# Supplementary Note: Sequential mutants of a nanobody against tRNA 2-thiouridine synthesizing protein A

Target, tRNA 2-thiouridine synthesizing protein A from Actinomycetes: MSPVVLDGGDRRCVLLLIELRKLTTTLPGGAVVHLIATDPAAPIDLPAWCHLTGHEYLGPVDGHDRPAYGVRVTAGATVTRADRPWHRSDV

Starting nanobody, the first baseline: QVQLVESGGGLVQAGGSLRLSCAVSGRLSSDNAMGWFRQAPGKEREFVATIFVIDDFTLYADSVKGRFTISRDTAKNMVFLQMNSLKIEDTALYYCAVGDLRRSGSFKSTGFANYWGQGTQVTVSS

Predicted structure:
Amino acid sequence: MSPVVLDGGDRRCVLLLIELRKLTTTLPGGAVVHLIATDPAAPIDLPAWCHLTGHEYLGPVDGHDRPAYGVRVTAGATVTRADRPWHRSDV
Amino acid sequence: QVQLVESGGGLVQAGGSLRLSCAVSGRLSSDNAMGWFRQAPGKEREFVATIFVIDDFTLYADSVKGRFTISRDTAKNMVFLQMNSLKIEDTALYYCAVGDLRRSGSFKSTGFANYWGQGTQVTVSS
């Protein structure tokens, strides 16, 4: 199954986590996302986000022209608030 | 409302070890994360490590992974940074910090933290 690519470009990682929240709510458990992100905060913020939500952080991934990081979607993972990437929603 | 006092800095030879302590006065909640940042002369303050109050989940800057360990003593309301295999590049003023997970800021960014200590100096000599 091919990974879903989210091209975050040069945007700050906290903004990309908001987009990642949106994307992962549309995907089945076991789906893999490759987040392209050049922000040096990504390899710190992304594992934290995965820990807080229950998604699986896969670490850096190959096959892209810029730094990319893998996330495996967990069914039933906690959704963060739309504007607060670290604040888990009770929705 | 929260005050932070670092201690344990000093002069140490490269390859040596040092343990930093941070005494926290005030109440912490499960929505807090605690961390260490450092600032070398002429450089911006940079992230070192963080630990979540709720479950002790830890994060490290790549430059310190495998050498530094962040930990807490919940009973004494203290945070520690065990620094092993010290390098000259680790020379810096080290700050303890507390942040609130309900805010939107990167853990790498100084904007993560609501409260800072005054810092403790670590100097690594050859």

All structures and binding outcomes described here were computed, and none was measured.

## 1. Mutant F52T, L101A

Together, F52T and L101A probably impaired binding, with a large predicted loss. In the baseline (residues are numbered sequentially along each chain), binder Phe52 in CDR2 lay against target His51 and Leu52, while Leu101 in CDR3 rested on target Trp86. The mutant was not placed reliably on the target. Both mutations shortened hydrophobic side chains, which may have stripped away nonpolar contact, though their separate effects cannot be told apart. The baseline was kept.

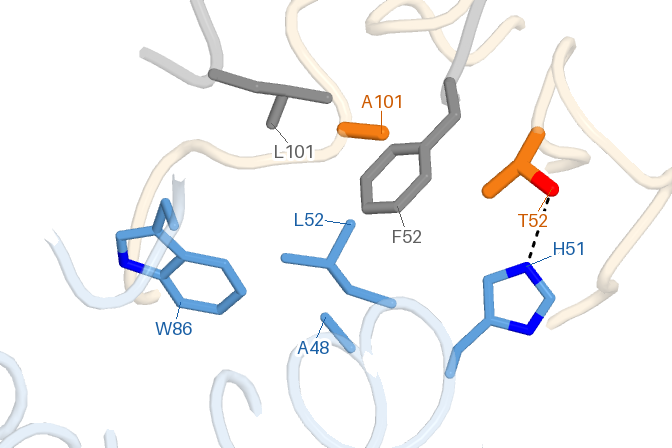
F52T and L101A in the binder, with old side chains in gray, new ones in orange and target residues Ala48, His51, Leu52 and Trp86 in blue. Here and below, any dashes link polar atoms that lie close in one sampled model; a bond that most other predictions lack is treated as absent in the text.

## 2. Mutant R102H, F107P

Given R102H and F107P, the variant was expected to fall far short of the baseline in binding the target. Both positions are in CDR3. Arg102 had touched target His87 and made a backbone hydrogen bond to Arg84. Phe107 had covered target Ala48 and Trp86, and its backbone had bonded to Asp45. No dependable new contacts were modelled. Proline lacks both an aromatic ring and a backbone N–H, a plausible reason for part of the loss. The baseline stood.

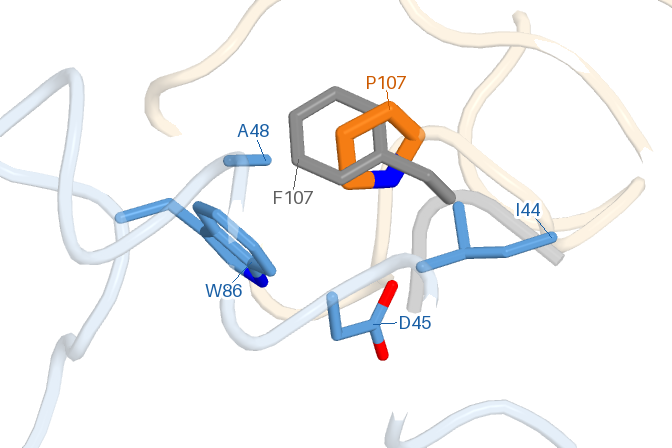
F107P in the binder, shown with target residues Ile44, Asp45, Ala48 and Trp86.

## 3. Mutant D55S, S106Y

Introduced into the binder, D55S and S106Y gave a predicted affinity that was plainly compromised. Asp55 in CDR2 had hydrogen-bonded to target His51 and lain against it; Ser106 in CDR3 had hydrogen-bonded to target Asp45. The model gave no trustworthy placement for the mutant. Serine removed the negative charge beside His51, and tyrosine put a much bulkier group near Asp45. Either change might have contributed. The baseline was unchanged.

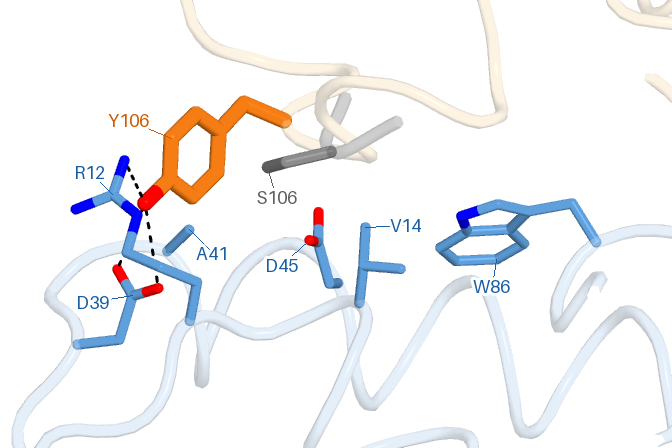
S106Y in the binder, shown with target residues Arg12, Val14, Asp39, Ala41, Asp45 and Trp86.

## 4. Mutant F57P, S104T

The variant carrying F57P and S104T showed strongly reduced predicted binding to the target. Phe57 in CDR2 had lain against target His51. Ser104 in CDR3 had only grazed Asp83, Arg84, Pro85 and Trp86. The mutant's own interface could not be modelled with confidence. Replacing phenylalanine with proline removed an aromatic surface next to His51, the likelier source of trouble given how little Ser104 touched, but the pair was not separated. The baseline was retained.

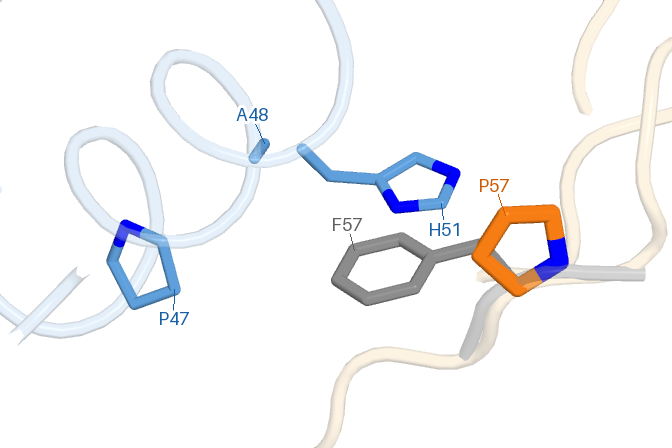
F57P in the binder, with the mutant laid onto the earlier design's pose, near target residues Pro47, Ala48 and His51.

## 5. Mutant L101G, S104P

L101G and S104P probably impaired binding, and the predicted loss was plain. Leu101 had rested on target Trp86, and Ser104 had made slight contact with the Asp83 to Trp86 stretch. What replaced these contacts was unclear from the model. Glycine has no side chain to offer Trp86, which may explain some of the deficit; the contribution of proline at 104 remained open. The baseline carried forward.

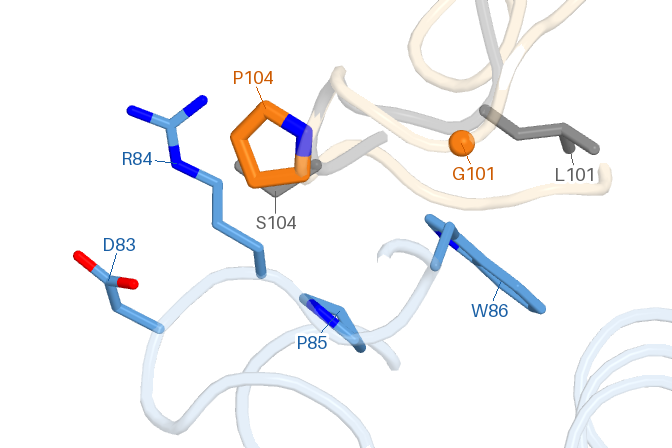
S104P and L101G in the binder, shown with target residues Asp83, Arg84, Pro85 and Trp86.

## 6. Mutant F57Y, F107P

Given F57Y and F107P, the variant was expected to fall far short of the baseline in binding the target. Phe57 had lain on target His51, and Phe107 had combined contacts to Ala48 and Trp86 with a backbone hydrogen bond to Asp45. The mutant had no reliable modelled interface. Tyrosine kept the ring at 57 and added a hydroxyl, whereas proline removed the ring at 107. The second change looks more disruptive, but this mutant did not isolate it. The baseline stayed in place.

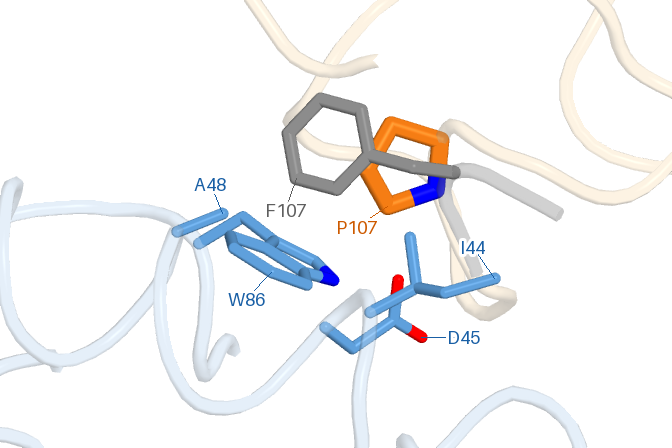
F107P in the binder, this time from the F57Y, F107P mutant, with target residues Ile44, Asp45, Ala48 and Trp86.

## 7. Mutant R103N, G105D, F107D

Introduced together into CDR3, R103N, G105D and F107D gave a predicted affinity that was plainly compromised. Arg103 had made only light contact with target Arg84 and Trp86. Gly105 had formed a backbone hydrogen bond to Trp86, and Phe107 had one to Asp45 alongside its contacts with Ala48 and Trp86. The new interface was not resolved. The two added aspartates brought negative charge toward a region containing target Asp45, so repulsion may have played a part. The baseline was kept.

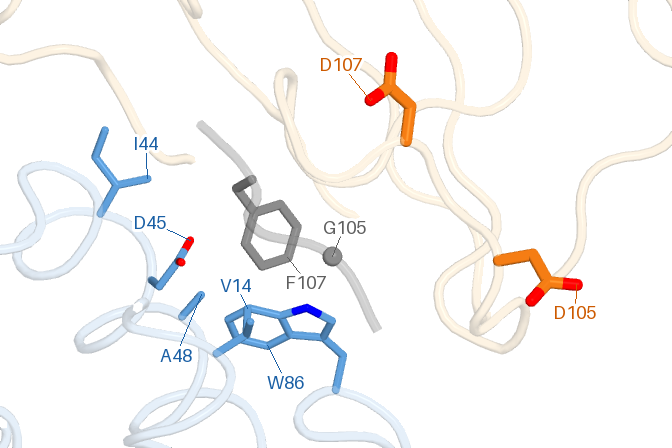
F107D and G105D in the binder, with the mutant laid onto the earlier design's pose, near target residues Val14, Ile44, Asp45, Ala48 and Trp86.

## 8. Mutant F52W, K108Y

The variant carrying F52W and K108Y showed improved predicted binding to the target and became the new baseline. Trp52 kept the contacts with target His51 and Leu52 and added Ala48. Tyr108 in CDR3 met the same target residues as Lys108 had: Pro40, Ala41 and Ile44. Elsewhere, Phe57 gained Ala48 and Leu59 gained Ile44, while Leu101's contact with Trp86 weakened. Larger aromatic groups probably suited these largely nonpolar surroundings, although the gain belongs to the pair.

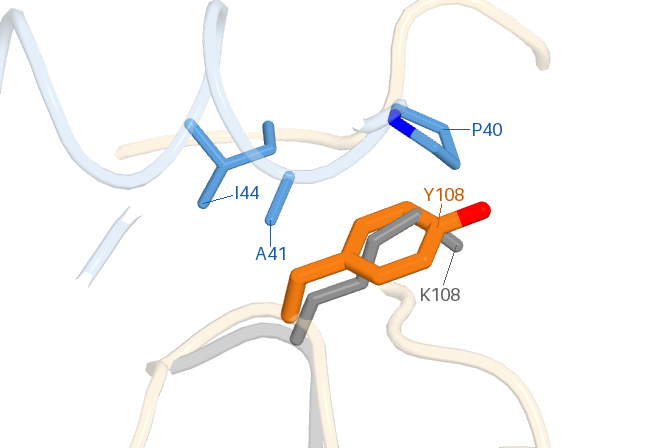
K108Y in the binder, shown with target residues Pro40, Ala41 and Ile44.

## 9. Mutant D55Y, L59F, R102L

D55Y, L59F and R102L together probably impaired binding, with a large predicted loss. In the new baseline, Asp55 hydrogen-bonded to target His51, Leu59 in CDR2 touched Ile44, Pro47 and Ala48, and Arg102 lay against His87. None of the replacements had a dependable modelled position. Two charged side chains were lost at once, and their polar interactions may have gone with them. The baseline from mutant 8 remained.

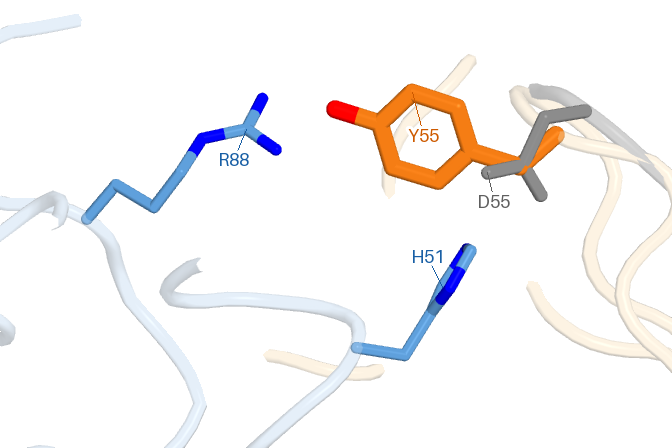
D55Y in the binder, with the mutant laid onto the earlier design's pose, near target residues His51 and Arg88.

## 10. Mutant F57E, L101F, S104F

Given F57E, L101F and S104F, the variant was expected to fall far short of the baseline in binding the target. Phe57 had covered target Ala48 and His51. Leu101 had met Trp86 only lightly, and Ser104 had skimmed Val14, Pro85 and Trp86. The mutant's contacts were not established. Glutamate put a charge where a nonpolar ring had faced Ala48, a probable penalty, but the two added phenylalanines may also have mattered. The baseline did not change.

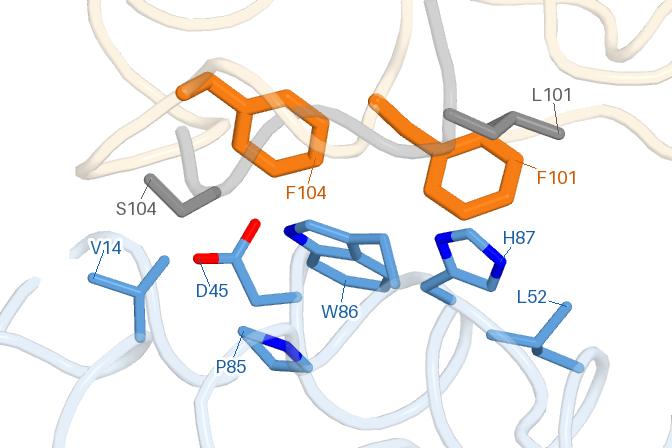
S104F and L101F in the binder, with the mutant laid onto the earlier design's pose, near target residues Val14, Asp45, Leu52, Pro85, Trp86 and His87.

## 11. Mutant F57I, S104G

Introduced into the binder, F57I and S104G gave a predicted affinity that was severely compromised. Phe57 had rested on target Ala48 and His51, with Ser104 again at the margin near Val14, Pro85 and Trp86. No firm placement emerged for the mutant. Isoleucine is hydrophobic but not aromatic, so loss of the ring may have mattered at 57. The baseline was retained.

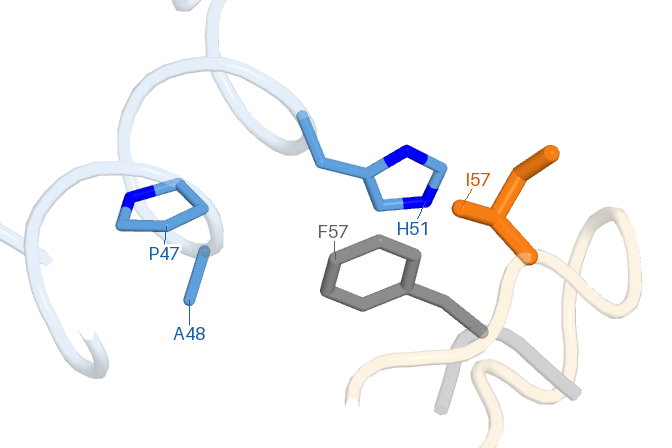
F57I in the binder, shown with target residues Pro47, Ala48 and His51.

## 12. Mutant I54R, D55E

The variant carrying I54R and D55E showed strongly reduced predicted binding to the target. Ile54 in CDR2 had no steady target contact, whereas its neighbor Asp55 hydrogen-bonded to His51. The mutant's interface was left uncertain. Glutamate preserved the negative charge but is longer than aspartate, so size may matter here; the arginine next to it could equally have contributed. The baseline stood.

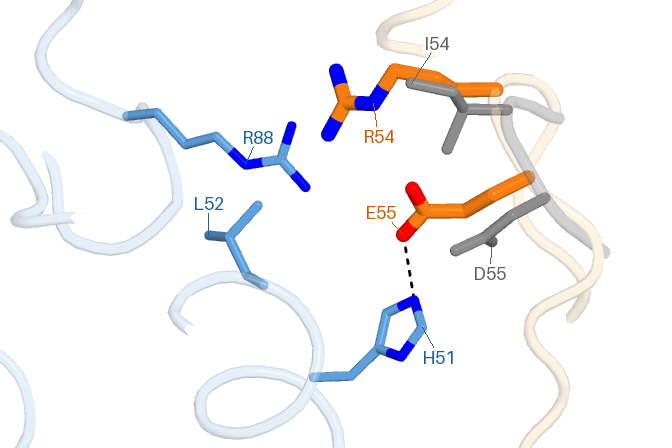
D55E and I54R in the binder, shown with target residues His51, Leu52 and Arg88.

## 13. Mutant F57V, R102S, Y108L

F57V, R102S and Y108L probably impaired binding, again with a large predicted loss. Phe57 had touched target Ala48 and His51, Arg102 had touched His87, and Tyr108 had covered Pro40, Ala41 and Ile44. Their replacements could not be placed with confidence. The mutations removed two aromatic rings and one positive charge, and any of these losses could have contributed. The baseline was unchanged.

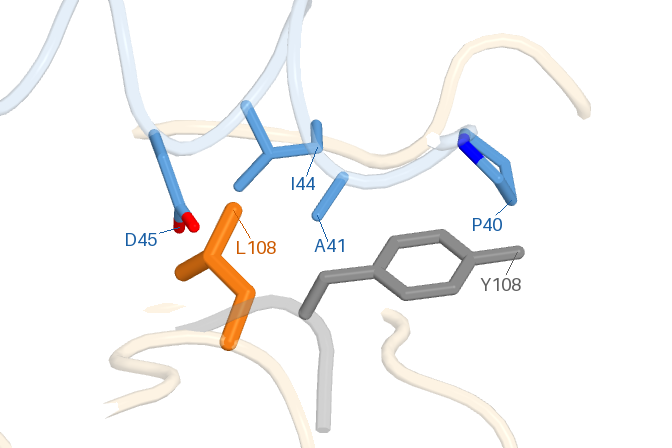
Y108L in the binder, with the mutant laid onto the earlier design's pose, near target residues Pro40, Ala41, Ile44 and Asp45.

## 14. Mutant L101M, R102K

Given L101M and R102K, the variant was expected to surpass the baseline in binding the target, and it became the new baseline. Met101 touched target Trp86 as lightly as Leu101 had, and Lys102 still lay against His87. Both changes were conservative, preserving a hydrophobic side chain at 101 and a positive charge at 102. The contacts do not explain the predicted gain.

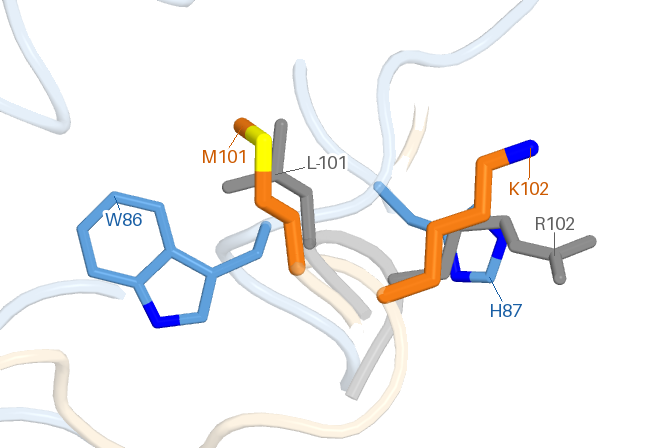
R102K and L101M in the binder, shown with target residues Trp86 and His87.

## 15. Mutant K102R, G105M, F107M

Introduced into the binder, K102R, G105M and F107M gave a predicted affinity that was improved, and this mutant replaced the baseline. Arg102, the starting residue restored, gained a hydrogen bond to target His87 despite sitting near the like-charged Arg81. Met105 kept the backbone bond to Trp86 and added contact with Val14. Met107 kept the backbone bond to Asp45 and the contact with Trp86 but gave up Ala48. Tyr108 gained a backbone bond to Asp45. The added nonpolar and polar contacts may together have outweighed the loss.

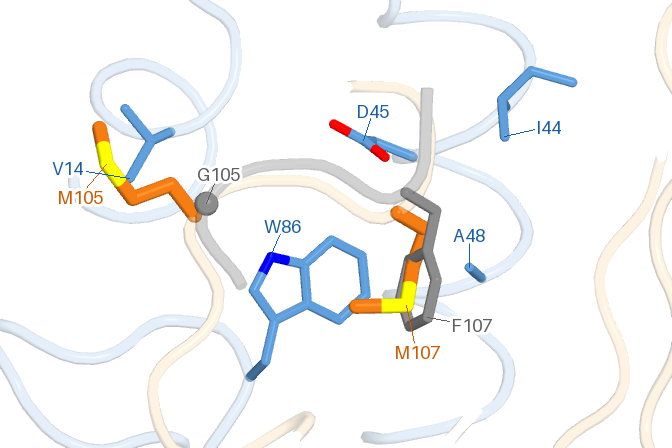
F107M and G105M in the binder, shown with target residues Val14, Ile44, Asp45, Ala48 and Trp86.

## 16. Mutant W52F, S104P, M107F

The variant carrying W52F, S104P and M107F showed essentially unchanged predicted binding to the target, so the baseline was kept. Phe52 lost Ala48 but held His51 and Leu52. Pro104 still made only marginal contact, and Phe107 regained Ala48 while keeping Trp86 and the backbone bond to Asp45. Elsewhere, Met101 gained Leu52 and firmer contact with Trp86, and Phe57 exchanged Ala48 for Pro47. Met105 lost Val14, and Tyr108 lost Ile44. These gains and losses may roughly have offset one another.

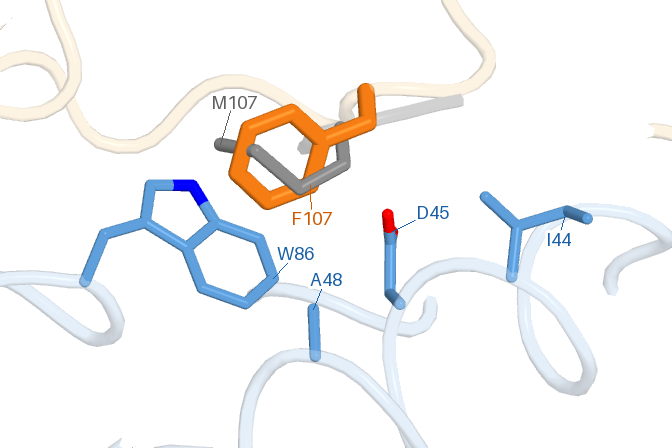
M107F in the binder, shown with target residues Ile44, Asp45, Ala48 and Trp86.

## Final design and lessons

The overall best was mutant 15, predicted to bind far better than the starting nanobody. It differed from the start by F52W, L101M, G105M, F107M and K108Y.

Final design: QVQLVESGGGLVQAGGSLRLSCAVSGRLSSDNAMGWFRQAPGKEREFVATIWVIDDFTLYADSVKGRFTISRDTAKNMVFLQMNSLKIEDTALYYCAVGDMRRSMSMYSTGFANYWGQGTQVTVSS

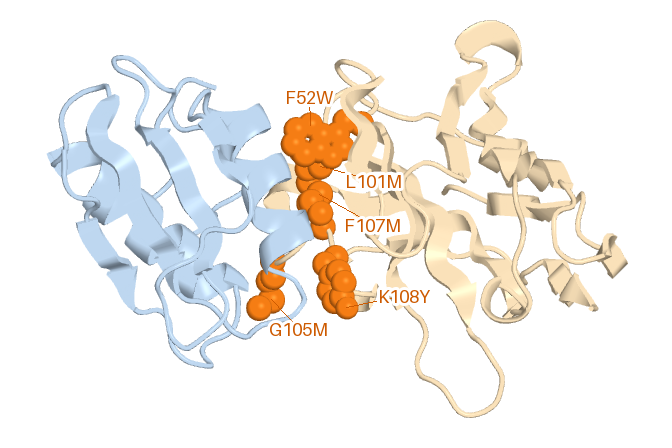
The whole final complex, with the target in pale blue, the binder in pale orange and the side chains that differ from the start as orange spheres.

The predictions favored a largely hydrophobic binder surface, supported by a few polar contacts. At 52, a large aromatic residue appeared best suited to target Ala48, His51 and Leu52: Trp and Phe both occurred in strong designs, while Thr occurred in a poor one. Phe57 was best left alone, since Pro, Tyr, Glu, Ile and Val all appeared in weaker mutants, though never by themselves. Leu59, against Ile44, Pro47 and Ala48, also seemed worth keeping; its only replacement, Phe, was tested alongside other changes.

Asp55, beside target His51, had no successful substitute among Ser, Tyr and Glu, and Ser106, bonded to Asp45, was best kept small and polar. Position 102 favored a positive charge near His87, as Lys or Arg, over His, Leu or Ser. At 101, Met was the replacement found in improved designs, while Ala, Gly and Phe appeared in poorer ones.

At 105, Met was favored over Asp. At 107, Met and Phe both served, whereas Pro and Asp accompanied losses. Tyr108 suited Pro40, Ala41 and Ile44 better than Leu appeared to. Position 104 gave no clear rule, because Pro appeared in both a weaker mutant and one that matched the baseline. The main things to avoid were added negative charge near Asp45 and the loss of aromatic surface at 52 and 57. Because every mutant combined mutations, each of these preferences remains provisional.